Q: How can a nanobody grip a surface where oily side chains lie scattered among lysines and acidic residues? That is the problem posed by this site on a VOC domain-containing protein from Alphaproteobacteria.

The target is: MIGYVMVGTNDIKQSLKLYDKILPFAGMKKIESTSDYVGYASIFSDDEKITFYITKPYNGKNATFGNGSMIAFLCQDKQSVDNFHRIGLENGAKDEGAPGFRPGYEDYFSYLRDFDGNKICAYYELSK

The starting nanobody is: QVQLVESGGGSVQAGGSLRLSCAASGSISDFDVVAWFRQAPGKGREGVAVIYYGPLTYDAVKGRFTISQDNAKNTLYLQMNSLKPEDTAMYYCAAVKEVDLYSLLVKPGAYDYWGQGTQVTVSS

A: It has to cover the oily patches without leaving buried polar groups unpaired. All structures and binding outcomes here are computed, not measured. Numbering runs sequentially along each chain, not by an antibody scheme.

Q: With the starting nanobody as the baseline, what do p.Tyr52Trp and p.Val106Ala do?

A: Tyr52 in CDR2 rests against target Pro24 and Lys29, and Val106 in CDR3 against target Asp46. Predicted binding is about unchanged, so the baseline stays. Trp52 adds target Met28 and Ile43, while Ala106 gains target Phe44 and a backbone hydrogen bond to Ile43, without net benefit.

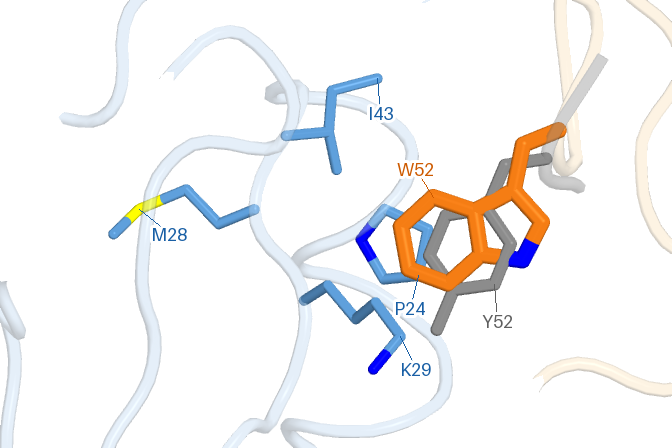
The mutation p.Tyr52Trp, old side chain gray and new orange, with target Pro24, Met28, Lys29 and Ile43 in blue. Dashes in these pictures mark polar contacts in a single prediction; only those that persist from model to model count as bonds in the text.

Q: What about p.Leu104Trp?

A: Leu104 in CDR3 touches target Asp46 and Glu48. The variant is predicted to bind much as before and is set aside. Trp104 reaches target Ile31, Ala41, Ser45 and Glu48, but binder Leu101 and Lys107 lose contacts, perhaps cancelling the gain.

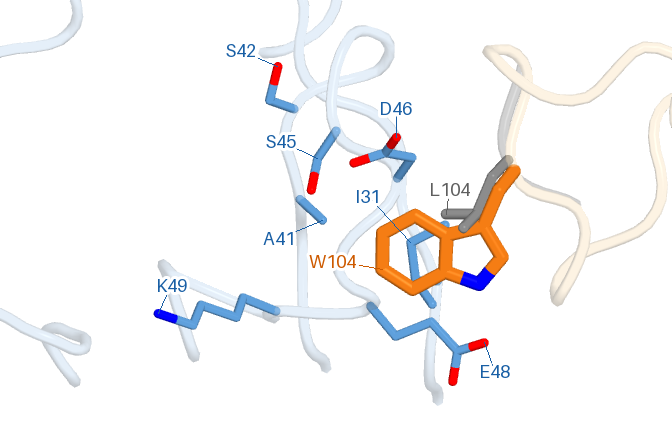
The mutation p.Leu104Trp near target Ile31, Ala41, Ser45 and Glu48.

Q: And p.Tyr53Asp?

A: Tyr53 in CDR2 lies across target Lys21, Pro24 and Phe25. Aspartate is predicted to diminish binding sharply, and no reliable bound arrangement emerges. A short, charged side chain probably cannot replace a ring on this largely nonpolar patch.

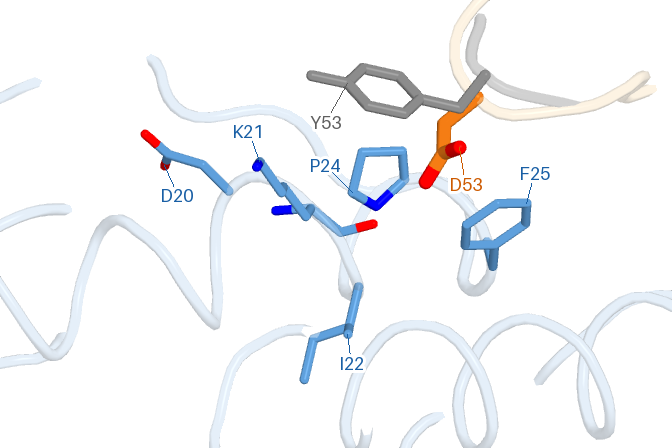
The p.Tyr53Asp variant laid onto the earlier pose, beside target Lys21, Pro24 and Phe25.

Q: How does p.Tyr52Asn fare?

A: It removes the ring touching target Pro24 and Lys29, and is predicted to diminish binding greatly. The nanobody cannot be placed with confidence. Since tryptophan appears tolerated, the position likely needs bulk.

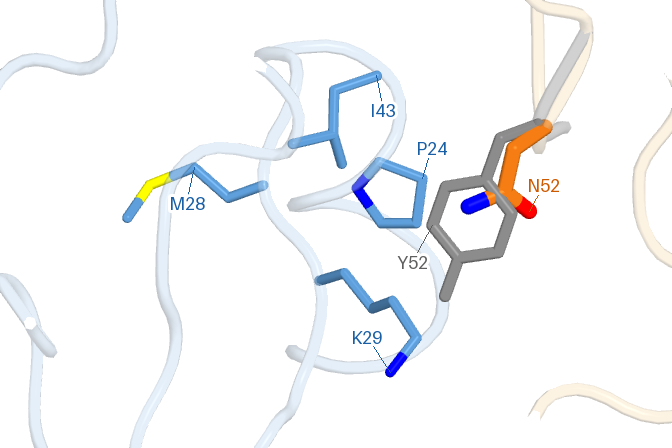
The p.Tyr52Asn variant laid onto the earlier pose, beside target Pro24 and Lys29.

Q: What happens with p.Gly54Tyr and p.Leu101Ile?

A: Gly54 in CDR2 only grazes target Phe25. Leu101 in CDR3 follows the target strand from Lys30 to Ser33, its backbone hydrogen-bonded to Lys29. Together the mutations are predicted to boost binding, and both enter the baseline. Ile101 keeps the same contacts, while Tyr54 meets target Phe25, Asp77 and Ser80 and hydrogen-bonds to Asp77. That may outweigh the contacts lost by binder Tyr53 and Leu56, though this variant cannot separate the mutations.

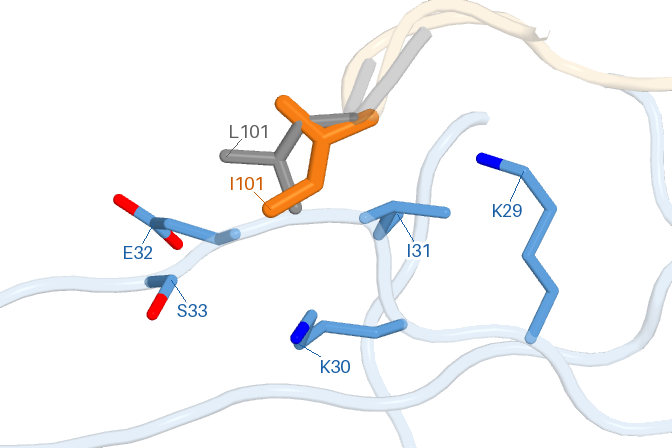
The mutation p.Leu101Ile along target Lys29 to Ser33.

Q: What does the reversal, p.Ile101Leu, show?

A: Ile101 lies along that same strand. Reverting leaves predicted binding about level, so isoleucine stays. Leu101 misses target Ser33, while binder Tyr102 and Val106 pick up contacts. With either isomer serving, the earlier gain appears to come from Tyr54.

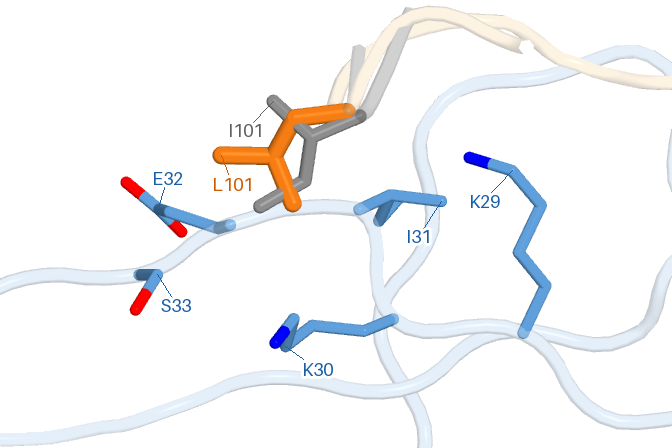
The mutation p.Ile101Leu along target Lys29 to Ser33.

Q: And p.Tyr54Phe?

A: Tyr54 touches target Phe25 and Ser80 and bonds to Asp77. Removing just its hydroxyl is predicted to diminish binding steeply. Phe54 contacts target Phe25, Gln79 and Ser80 but loses Asp77, suggesting that the hydrogen bond matters a great deal.

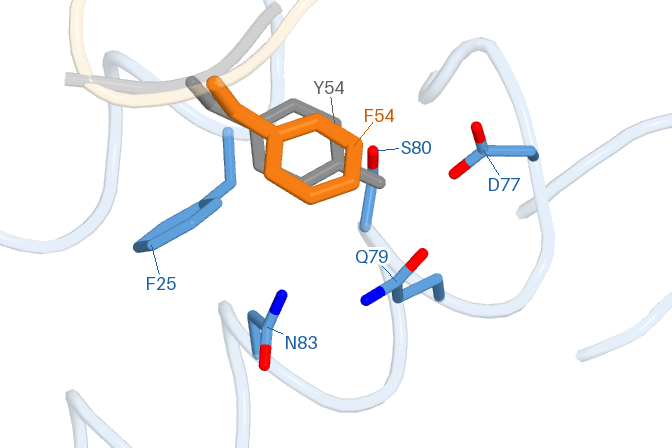
The mutation p.Tyr54Phe near target Phe25, Asp77, Gln79 and Ser80.

Q: What about p.Tyr58Trp with p.Val106Ile?

A: Tyr58 in CDR2 leans on target Phe44, and Val106 on target Asp46. This pair is predicted to diminish binding. Both larger residues keep the same partners, so the extra bulk seems to buy little. The contacts do not reveal which mutation is responsible.

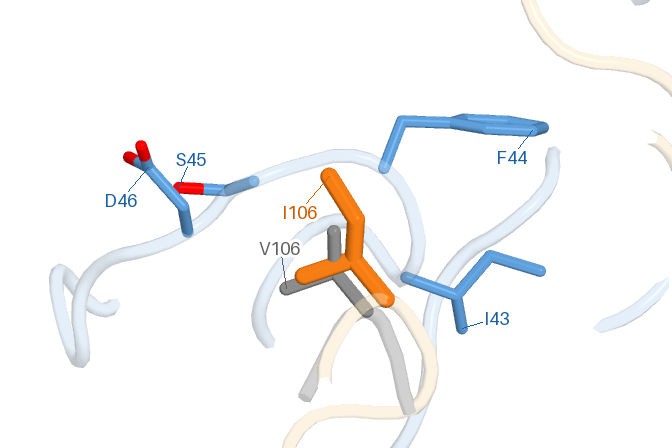
The mutation p.Val106Ile beside target Ile43 to Asp46.

Q: And p.Tyr52Phe with p.Tyr54Arg?

A: Tyr52 covers target Pro24 and Lys29, and Tyr54 engages target Phe25, Asp77 and Ser80. Replacing both is predicted to diminish binding severely, with no dependable docking. Losing Tyr54 is a plausible cause, but the missing hydroxyl at binder position 52 could contribute.

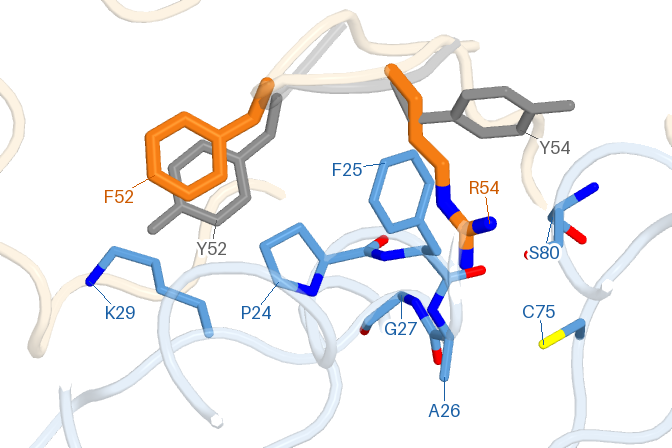
The variant with p.Tyr54Arg and p.Tyr52Phe laid onto the earlier pose, near target Pro24, Phe25, Lys29 and Ser80.

Q: How do p.Tyr54Gln and p.Thr57Ser fare?

A: Tyr54 bonds to target Asp77, and the backbone of Thr57 in CDR2 to target Gln76. These mutations are predicted to diminish binding. Ser57 preserves its bond, while Gln54 hydrogen-bonds to target Ser80 and the Phe25 backbone. Those links may only partly replace the ring and its bond to Asp77.

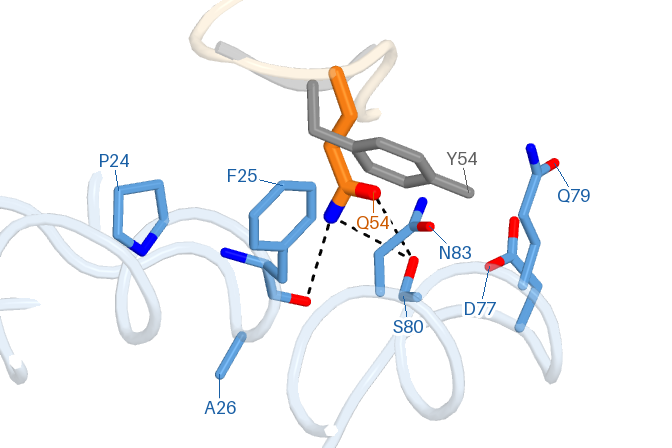
The mutation p.Tyr54Gln near target Phe25, Asp77 and Ser80.

Q: What of p.Tyr58Leu with p.Val99Gln?

A: Tyr58 contacts target Phe44, and Val99 in CDR3 contacts target Lys29. The combination is predicted to diminish binding greatly, leaving the nanobody's placement uncertain. Lost ring-to-ring packing, poorer cover for the lysine's hydrocarbon stem, or both could explain it.

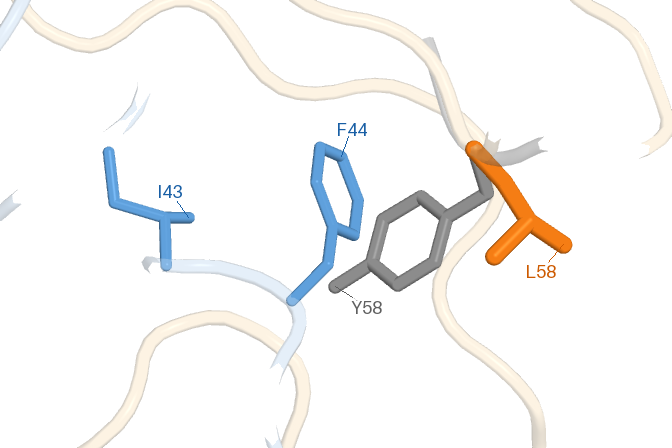
The mutation p.Tyr58Leu beside target Ile43 and Phe44.

Q: What does p.Val106Ala do alone?

A: Val106 touches target Asp46. Alanine is predicted to boost binding and joins the baseline. It contacts target Phe44, Ser45 and Asp46 and forms a backbone-to-backbone hydrogen bond with Ile43. The smaller side chain probably lets the loops approach each other. In the earlier pairing, Trp52 or the absence of Tyr54 may mask this benefit.

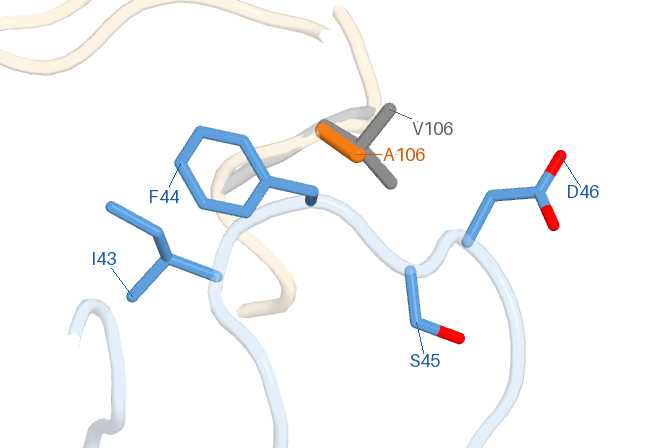
The mutation p.Val106Ala beside target Ile43 to Asp46.

Q: And p.Tyr54Asn with p.Leu104Ala?

A: Tyr54 now bonds to both target Asp77 and the Ser80 backbone, while Leu104 touches target Ile31 and Asp46 to Glu48. Shrinking both is predicted to diminish binding sharply. Asn54 bonds to target Ser80 and Asn83 but misses Asp77, and Ala104 makes no lasting contact. Either loss could matter.

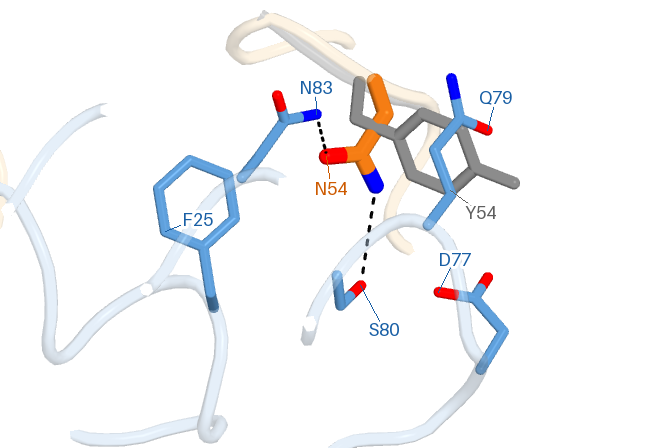
The mutation p.Tyr54Asn, with the old binder laid onto the new pose, near target Phe25, Asp77, Ser80 and Asn83.

Q: What about p.Tyr58Val?

A: Tyr58 still sits against target Phe44. This single mutation is predicted to diminish binding heavily. Val58 also touches Phe44, but contacts shift elsewhere, with binder Val99 and Ala106 losing partners. A broad ring may help seat the whole interface in a way valine cannot.

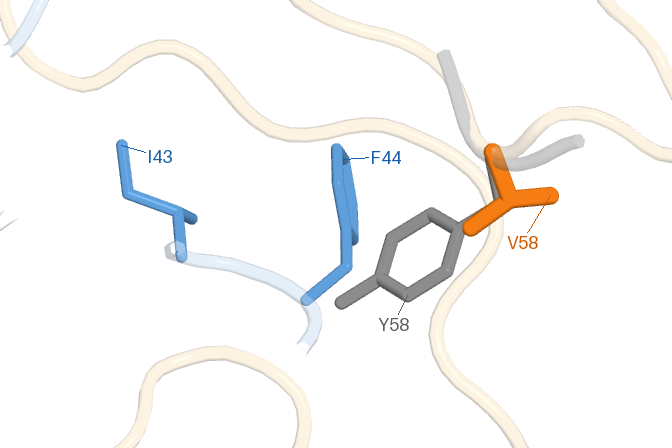
The mutation p.Tyr58Val beside target Ile43 and Phe44.

Q: How do p.Asp32Glu and p.Leu104Trp fare?

A: Asp32 in CDR1 has no consistent target contact, and Leu104 touches target Ile31 and Asp46 to Glu48. The pair is predicted to boost binding and is kept. Glu32 also lacks a steady partner, whereas Trp104 spreads over target Ile31, Ala41, Ser45, Glu48, Lys49 and Ile50. Binder Lys107 gains a salt bridge to target Glu48. Wider packing is a plausible reason, but tryptophan alone is neutral in the starting nanobody, so Glu32 or the intervening mutations may contribute.

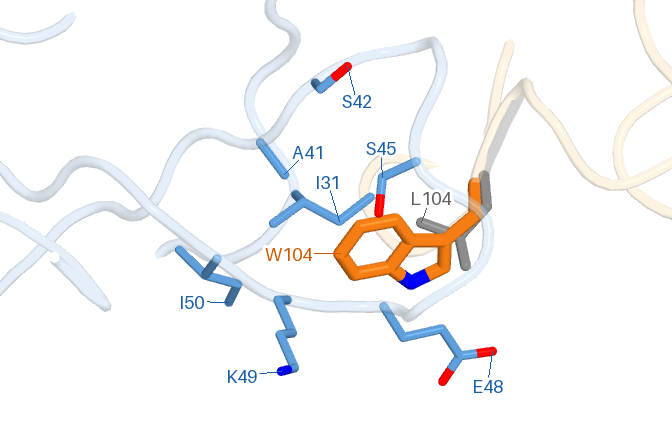
The mutation p.Leu104Trp among target Ile31, Ala41, Glu48, Lys49 and Ile50.

Q: Which design is best overall?

A: The one combining p.Asp32Glu, p.Gly54Tyr, p.Leu101Ile, p.Leu104Trp and p.Val106Ala, a set predicted to boost binding greatly over the start.

Its sequence is: QVQLVESGGGSVQAGGSLRLSCAASGSISDFEVVAWFRQAPGKGREGVAVIYYYPLTYDAVKGRFTISQDNAKNTLYLQMNSLKPEDTAMYYCAAVKEVDIYSWLAKPGAYDYWGQGTQVTVSS

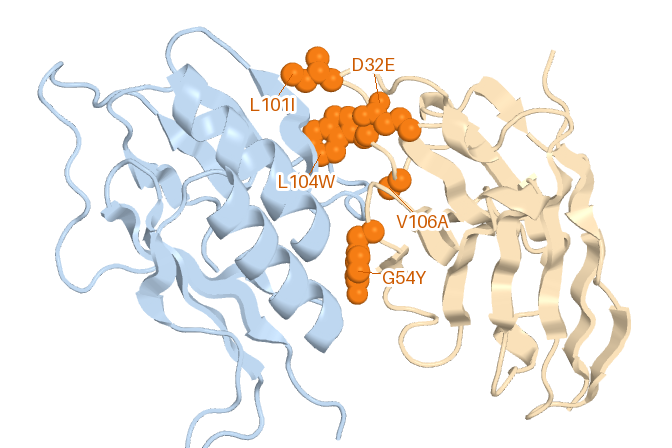
The final complex, target pale blue and binder pale orange, with side chains that differ from the start as orange spheres.

Q: So what does this target want from a binder?

A: In CDR2, the predictions favor aromatic residues: Tyr52 and Tyr53 over target Pro24, Tyr58 against target Phe44, and Tyr54 offering a ring to target Phe25 and a hydroxyl to Asp77.

In CDR3, they favor backbone hydrogen bonds to target Lys29, leucine or isoleucine at position 101, and a small alanine at 106 bonding to the backbone of target Ile43. In the final setting, Trp104 covers target Ile31 and Ile50, while Lys107 pairs with target Glu48.

They argue against short polar residues at binder positions 52 and 53, trading Tyr58 for an aliphatic residue, and giving up Tyr54, even for phenylalanine.